Interviewer: The target is a type II toxin-antitoxin system VapC family toxin from Gammaproteobacteria.

Target sequence: MTKVFLLDTHTFLWMVSDDVRLKAAEKHIMNAEQLYLSMASWWEIAIKINIGKSSYDYAELLTIAKKMHLDFLPITPQHGQTLLTLPFIHRDPFDRMLVAQAISEQIPLLTHDQTLTSYSSFVILF

Starting nanobody, numbered sequentially along its chain: QVQLVESGGGLVQAEGSLRLSCLVSGDTSLALHLGWYRQAPGKQREFVARIDFFDRTEYADSVRGRFTISKDNSKKTLYLQMGSLQPEDTAVYYCRLSALRTYWGQGTQVTVSS

Co-folded model of the target and the binder:
């Protein structure tokens, strides 16, 4: 049973908002020993708040992530090198970095986005 | 572990009021949301109201303006003040705590007679 996951950005935000779509992920999250949230996700969130596409408060999200004991996964040069190996299945640079990090760190990426499953067996659809 | 125990249900006439309580015990350090759900006979459990970590509230359209959710952290208690009750509000009401895991109470019956 997998005990470590990398969360995609939407999954984290659904935990914050108590979104019903998270129900399908409960069995993975409930048994996890460690959950990661990427700095790529924090960058995406900050950009969306800054340009008015998200109404979340950044400081509140940080407080919640700390309360949930999420570990923050930094972006490294190895993650960039792994990104270069990905096919262009879609164009979202934040999702592509998450996939690259999942592959490079050998940590399953937990997502509701079916498109990402084509990249790697490290992508776990819920 | 977390335990949720509801109380305050009962029989009330239409247009009446009830206040439900939910006593929360155990390790709640990871709790993000507290809420109320209800289930009428033969129907699926439905959302009623929720309050988040920052005390922001959300209500189902069917209860907005009639019900008020609140919490008292010192008493570890979640409340649902229900006003202008109608027979359609008859259900078992469940307290829910969500974090990395979801916890439910045993439920309390509310019956609204016409």
């Amino acid at each position: 049973m997998t005990k470590v996951f990398l969360l995609d950005t939407h999954t984290f935000l659904w935990m914050v908002s108590d979104d019903v779509r998270l129900k399908a992920a409960e069995k993975h999250i409930m048994n996890a020993e460690q959950l990661y949230l990427s700095m790529a996700s924090w960058w995406e969130i900050a950009i969306k708040i800054n340009i008015g596409k998200s109404s979340y408060d950044y400081a509140e999200l940080l407080t919640i992530a700390k309360k949930m004991h999420l570990d923050f996964l930094p972006i490294t040069p190895q993650h960039g090198q792994t990104l270069l190996t990905l096919p262009f299945i879609h164009r979202d640079p934040f999702d592509r970095m998450l996939v690259a990090q999942a592959i490079s760190e050998q940590i399953p990426l937990l997502t509701h986005d079916q498109t990402l499953t084509s990249y790697s067996s490290f992508v776990i659809l819920f | 572990q977390v335990q949720l125990v509801e109380s305050g249900g009962g029989l009330v006439q239409a247009e009446g009021s009830l206040r439900l309580s939910c006593l929360v015990s155990g390790d709640t350090s990871l709790a993000l949301h507290l809420g109320w759900y209800r289930q009428a006979p033969g129907k699926q459990r439905e959302f009623v109201a929720r309050i988040d970590f920052f005390d922001r509230t959300e209500y189902a359209d069917s209860v907005r303006g009639r019900f008020t959710i609140s919490k008292d952290n010192s008493k570890k208690t979640l409340y649902l003040q229900m006003g202008s009750l109608q027979p359609e509000d008859t259900a078992v009401y469940y307290c829910r705590l969500s974090a990395l895991r979801t916890y439910w109470g045993q439920g309390t019956q509310v019956t609204v007679s016409s």

Designer: Every structure and binding outcome here is a computed prediction, and none comes from an experiment.

Interviewer: The first candidate makes S29K, A99Y and L100W. The binder's Ser29 hydrogen-bonds through its backbone to target Lys67, Ala99 has no steady partner, and Leu100 rests against target Ile29. What happens?

Designer: Computed binding goes down. The candidate has no reliable pose, so there are no contacts to explain why.

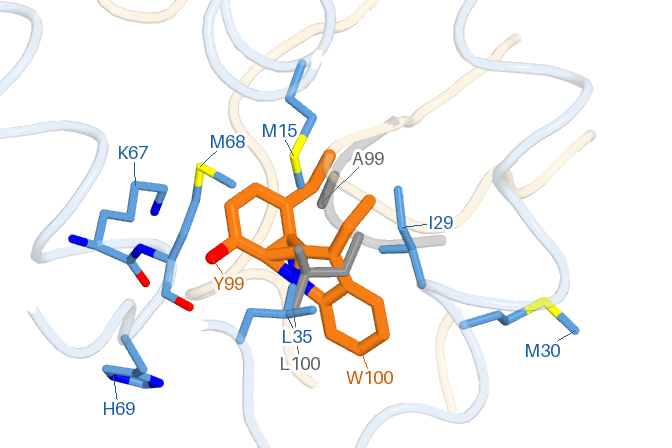
L100W and A99Y overlaid on the parent pose near target Ile29 and Met68, with old side chains gray, new ones orange and target residues blue. These views use one predicted model apiece and draw its polar contacts as dashes; the discussion ignores those that don't recur across predictions.

Interviewer: What about R50L, F54I and L100N? In CDR2, Arg50 forms a salt bridge with target Asp18, and Phe54 lies against target Glu60, Thr63 and Ile64.

Designer: They are predicted to impair binding severely, and the pose is uncertain. Giving up a charge pair and nonpolar surface together may be too costly.

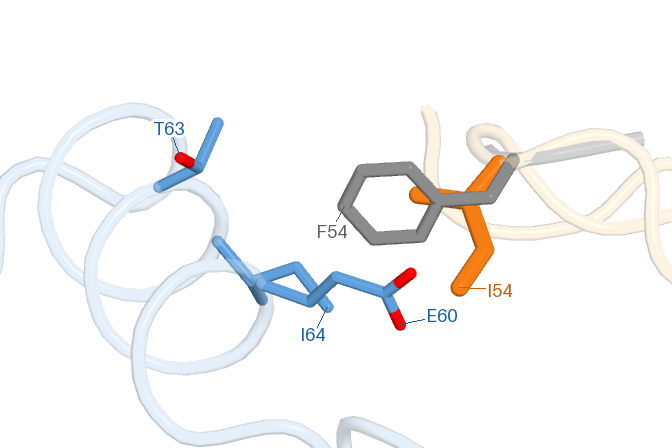
F54I overlaid on the parent pose beside target Glu60, Thr63 and Ile64.

Interviewer: And A99Y alone, at that unengaged CDR3 position?

Designer: It underperforms in silico, with no dependable pose. Perhaps the ring fits poorly among its present neighbors.

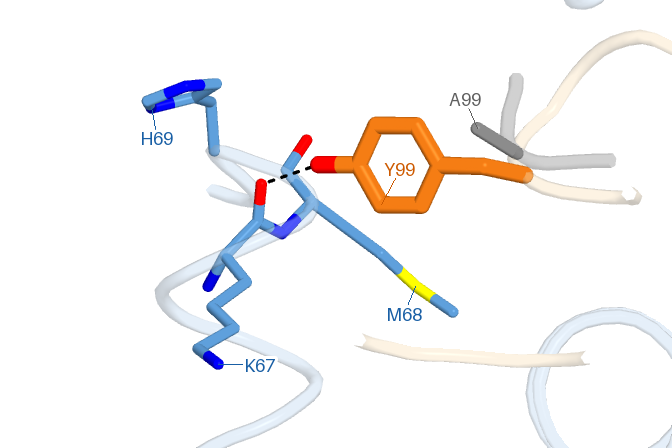
A99Y near target Lys67, Met68 and His69.

Interviewer: Next come S29D, A31D, S98R and T102N. The binder's Ser29 bonds to target Lys67, which Ala31 grazes, while Ser98 and Thr102 hydrogen-bond to target Asp18 and Glu26, respectively.

Designer: Computed binding drops, and the placement is unclear. The new charges look complementary, but arginine may be too long to replace serine's short-range bond.

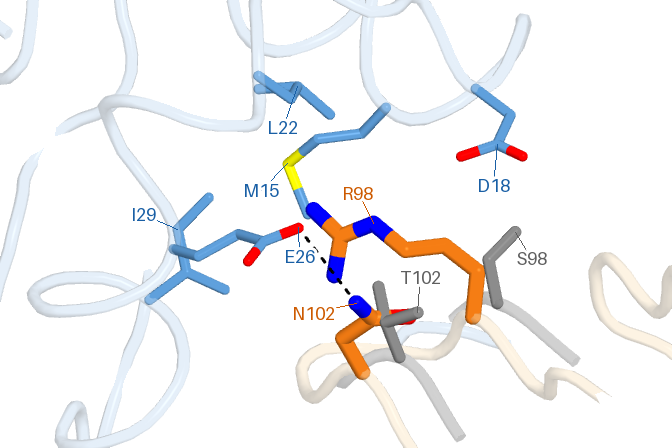
S98R and T102N near target Asp18 and Glu26.

Interviewer: How do L30Y, H33D, F54Y and R56P fare? The binder's Leu30 touches target Met68 and His69, and His33 meets target Asp18 and the Val16 backbone. Phe54 covers the target helix around Ile64, and Arg56 pairs with its Glu60.

Designer: Computed binding falls steeply, with no trustworthy pose. Plausibly the new aspartate repels target Asp18, and proline cannot keep the salt bridge.

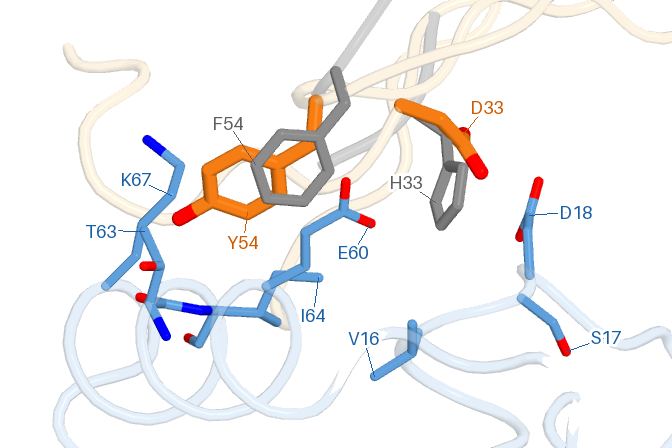
F54Y and H33D overlaid on the parent pose near target Asp18 and Ile64.

Interviewer: Now take L30Y, F53I and L100W. The old residues lean on the target's Met68 and His69, its Lys67, and its Ile29, respectively.

Designer: This candidate outperforms in silico and becomes the parent sequence. Tyr30 and Ile53 keep the old partners, while Trp100 spreads across target Met15, Ile29, Ala32, Leu35 and Met68 and hydrogen-bonds to the Met68 backbone. The binder's Arg101 gains a bond to the target Ala32 backbone, and Thr102 loses its bond to Glu26. The broad indole probably suits this hydrophobic patch, though its share of the gain isn't isolated.

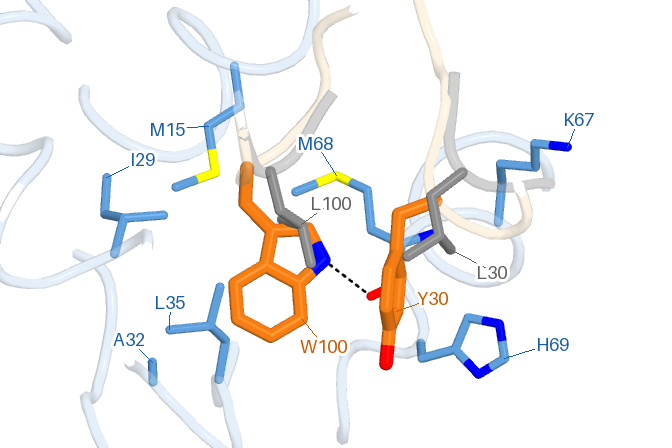
L100W and L30Y among target Met15, Ile29, Leu35, Met68 and His69.

Interviewer: What follows from H33Q, I53V and R96I? The binder's His33 and Arg96 both engage target Asp18, the arginine through a salt bridge, and Ile53 touches target Lys67.

Designer: The set is predicted to impair binding greatly, and no pose is convincing. Disturbing the group around Asp18 is a likely cause.

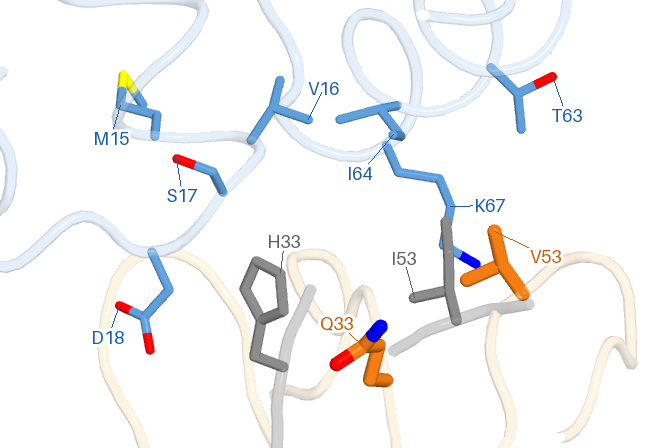
H33Q and I53V near target Val16, Asp18 and Lys67.

Interviewer: Consider R50N, R101Y and T102S. Arg50 pairs with target Asp18, Arg101 bonds to the backbone of target Met30 and Ala32, and Thr102 brushes target Glu26 and Met30.

Designer: Computed binding is essentially unchanged, so the parent sequence stays. Asn50 has no lasting contact, Tyr101 lies against target Glu26 and Met30, and Ser102 skims Glu26. A gain and a loss may be cancelling.

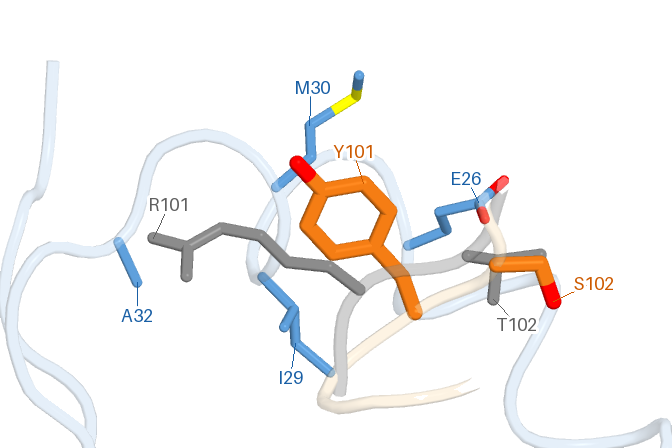
R101Y and T102S beside target Glu26 and Met30.

Interviewer: And S29D, R50K and F54V? The binder's Ser29 now only grazes target Lys67 and His69, Arg50 holds target Asp18, and Phe54 covers target Glu60, Thr63 and Ile64.

Designer: They underperform in silico. Lys50 keeps the salt bridge and bonds to the Asp18 backbone, but Val54 reaches only Glu60, and Asp29 barely meets His69. The binder's Leu32 also loses target Lys67, and Trp100 loses target Met15. Thinner packing might outweigh the new contacts.

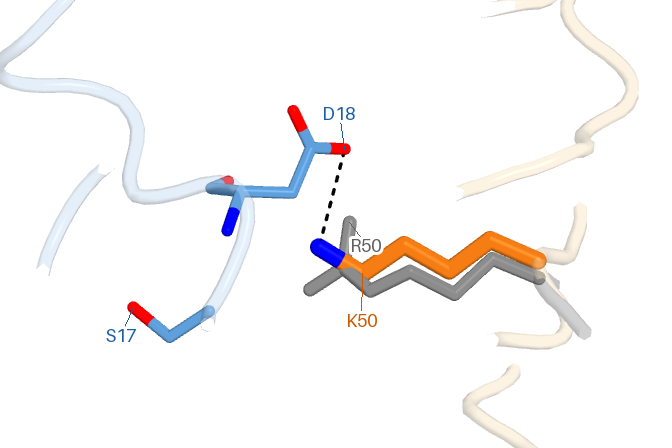
R50K beside target Ser17 and Asp18.

Interviewer: What does R50Y do alone to that pairing with target Asp18?

Designer: Computed binding plunges, and no reliable pose emerges. Asparagine also lacked the charge and was tolerated in a combination, so the rigid ring may add a poor fit to the lost salt bridge.

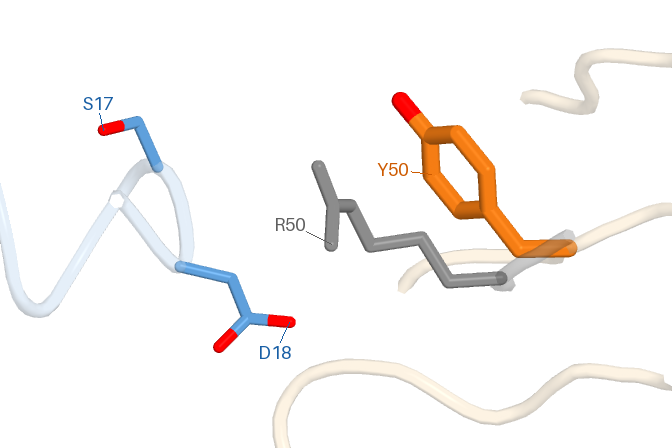
R50Y beside target Ser17 and Asp18.

Interviewer: And R101Y alone, replacing the CDR3 arginine that bonds to the backbone of target Met30 and Ala32?

Designer: It is predicted to improve binding and joins the parent sequence. Tyr101 packs against target Glu26, Ile29 and Met30, although Trp100 loses target Met15. A flat ring seems to serve this helical surface better than arginine's hydrogen bonds. That suggests R50N, T102S or both offset its benefit earlier.

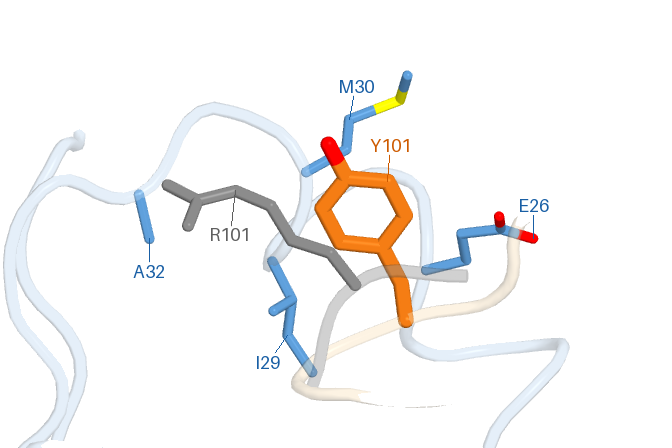
R101Y against target Glu26, Ile29 and Met30.

Interviewer: Next are H33F, I53V and W100F. The binder's His33 bonds to the target Val16 backbone, Ile53 meets target Lys67, and Trp100 spans the target from Ile29 to Leu35 and bonds to its Met68 backbone.

Designer: Computed binding goes down. Phe33 touches target Val16, Ser17 and Asp18, Val53 keeps Lys67, and Phe100 covers target Met15, Ile29, Leu35 and Met68. Neither phenylalanine side chain can donate a hydrogen bond, which may matter. The binder's Tyr30 also leaves target His69.

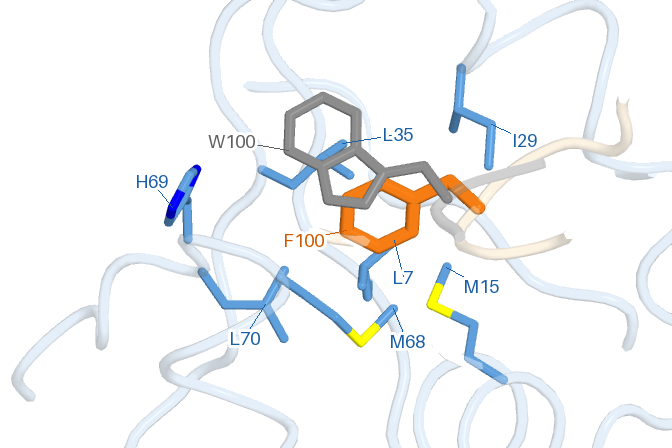
W100F among target Met15, Ile29, Leu35 and Met68.

Interviewer: What about L32M, R50N, I53M and F54R? The binder's Leu32, Ile53 and Phe54 line the target helix carrying Ile64 and Lys67, and Arg50 pairs with target Asp18.

Designer: The candidate underperforms badly in silico, without a settled pose. It drops a salt bridge and puts flexible chains along that helix, and either could hurt.

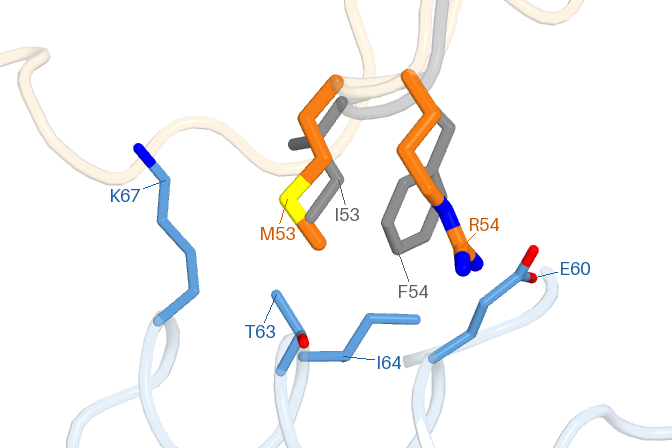
F54R and I53M overlaid on the parent pose near target Glu60, Ile64 and Lys67.

Interviewer: Then L32V, R50E, F54Y and R56W? Leu32 and Phe54 share target Ile64, while Arg50 and Arg56 pair with target Asp18 and Glu60.

Designer: Computed binding drops sharply, and the pose is unresolved. Both arginines are gone, and the new glutamate would probably repel Asp18.

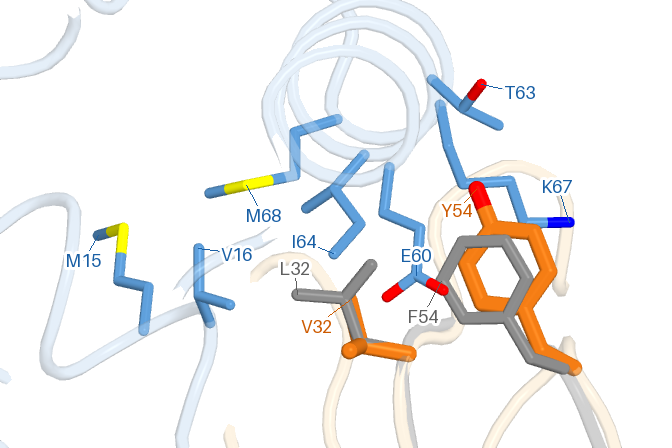
F54Y and L32V overlaid on the parent pose near target Glu60, Ile64 and Met68.

Interviewer: Take S29K, D52N, F54V and A99Y. The binder's Ser29 backbone bonds to target Lys67, Phe54 covers target Glu60, Thr63 and Ile64, and Asp52 and Ala99 have no steady partners.

Designer: Computed binding goes up, making this the parent sequence. Lys29 lies against target His69 and bonds to it through its backbone, Asn52 grazes target Ile64, and Val54 touches Glu60 and Ile64. Tyr99 packs against target Met15 and Met68, taking over Trp100's bond to the Met68 backbone. His33 adds bonds to the backbone of target Met15 and Asp18. Since A99Y alone underperformed in the starting design, its fit probably depends on its neighbors, and no single mutation can claim this gain.

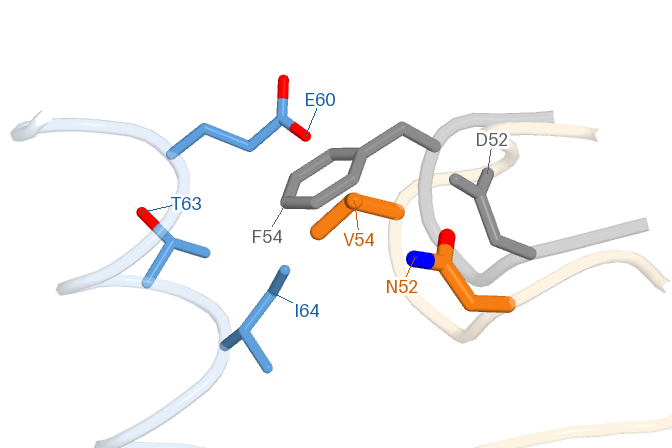
F54V and D52N beside target Glu60, Thr63 and Ile64.

Interviewer: How about N52W, Y99M, W100V and T102Y? Asn52 grazes target Ile64, Tyr99 covers target Met15 and Met68, Trp100 sits on target Ile29, Ala32, Gln34 and Leu35, and Thr102 bonds to target Glu26.

Designer: They are predicted to impair binding heavily, and the binder shifts. Met99 and Val100 move toward target Met30, Tyr102 reaches target Asp18, and Trp52 skims target Val16. Removing both large CDR3 rings likely loosens what held the loop in place.

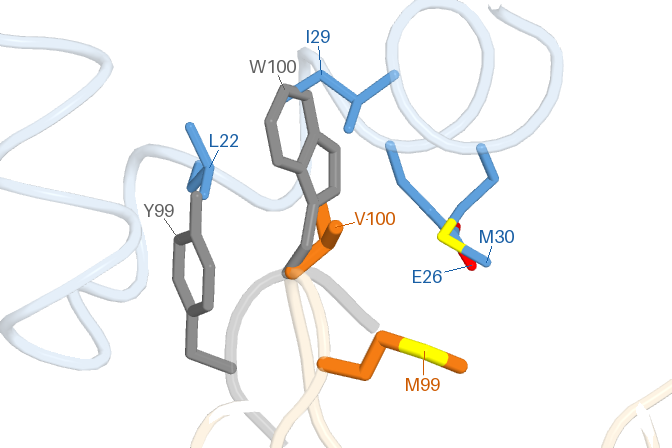
W100V and Y99M near target Glu26, Ile29 and Met30, with the old binder overlaid on the new pose.

Interviewer: And L32W, H33R, Y99R and T102S? The binder's Leu32 touches target Ile64 and Met68, His33 bonds along the target backbone near Asp18, Tyr99 covers target Met15 and Met68, and Thr102 bonds to target Glu26.

Designer: Computed binding falls a long way, leaving no credible pose. Crowding is plausible, as is the cost of placing a charge against methionines.

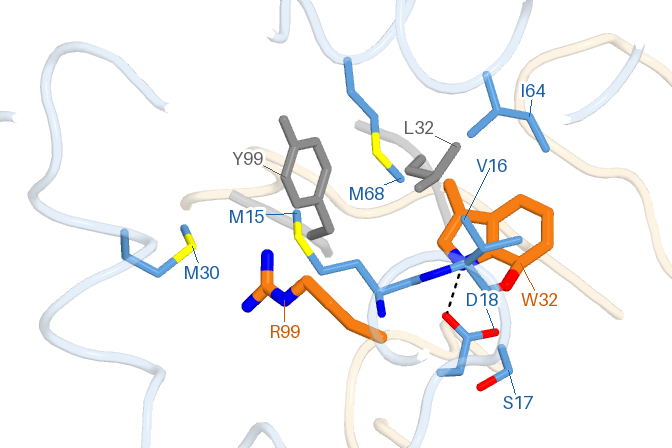
L32W and Y99R near target Met15, Ile64 and Met68.

Interviewer: What does K29A do alone, trimming the CDR1 lysine that lies against target His69?

Designer: It underperforms in silico. Ala29 has no steady contact. Tyr99 picks up bonds to target Lys67 and His69, but Leu32 loses target Ile64 and Ser98 loses its bond to target Asp18. Lysine's long chain may steady this edge of the interface.

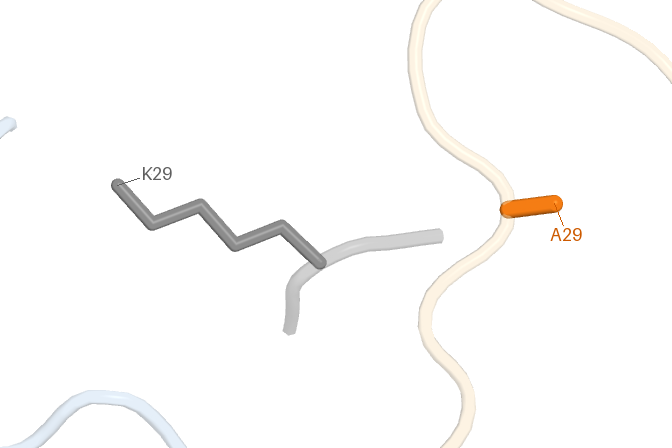
K29A, with the old binder overlaid on the new pose and no target residue close enough to draw.

Interviewer: Consider H33Q, Y99H and T102L. The binder's His33 bonds to the backbone of target Met15, Val16 and Asp18, Tyr99 rests on target Met15 and Met68, and Thr102 bonds to target Glu26.

Designer: The combination is predicted to impair binding severely, and the pose moves. Gln33 merely rests against Asp18, His99 relocates to target Asp18 and Val20, and Leu102 hardly reaches Glu26. The binder's Lys29 and Tyr30 both leave target His69. The lost hydrogen bonds probably helped fix the orientation.

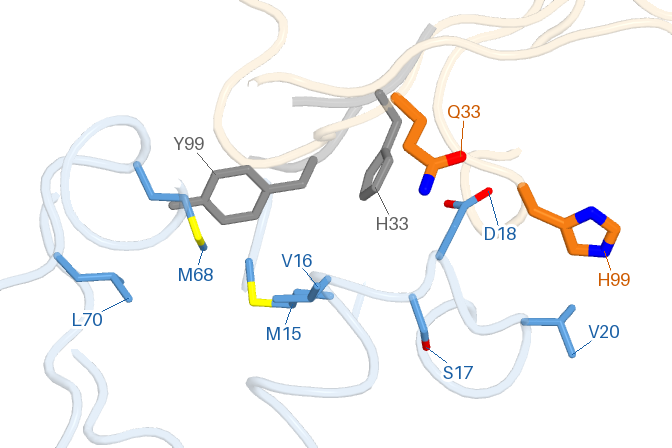
H33Q and Y99H near target Met15, Asp18 and Val20.

Interviewer: Which design comes out best overall?

Designer: The one carrying S29K, L30Y, D52N, F53I, F54V, A99Y, L100W and R101Y. It far outperforms the starting design in silico, with a confidently predicted interface.

Final sequence: QVQLVESGGGLVQAEGSLRLSCLVSGDTKYALHLGWYRQAPGKQREFVARINIVDRTEYADSVRGRFTISKDNSKKTLYLQMGSLQPEDTAVYYCRLSYWYTYWGQGTQVTVSS

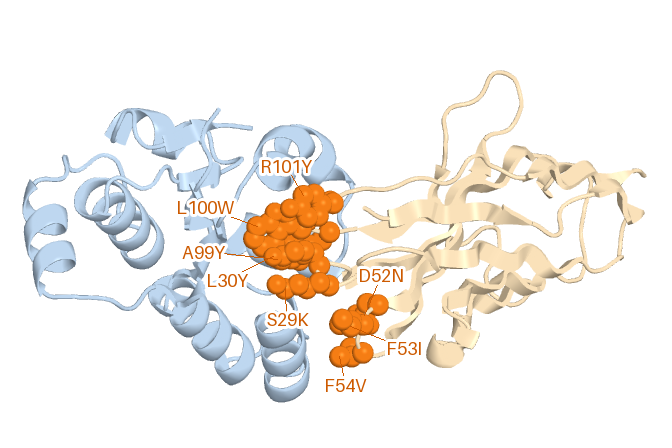
The final complex, with the target pale blue, the binder pale orange and side chains that differ from the start as orange spheres.

Interviewer: So what does this target want from a binder?

Designer: The predictions favor a polar cluster around target Asp18: arginines at binder positions 50 and 96, serine at 98, and histidine at 33 to bond with the nearby backbone. Arg56 and Thr102 answer target Glu60 and Glu26.

They also favor large aromatics in CDR3, with Tyr99 on target Met15 and Met68, Trp100 on target Ile29 and Leu35, and Tyr101 on target Met30. The binder's aliphatic Leu32, Ile53 and Val54 line the helix bearing target Ile64 and Lys67, while its Lys29 and Tyr30 meet target His69.

Single mutations support tyrosine at 101 and lysine over alanine at 29, and argue against tyrosine at 50. The other warnings come from combinations and are less certain: avoid acidic residues facing target Asp18, replacing the binder's His33, or shrinking the established rings at 99 and 100.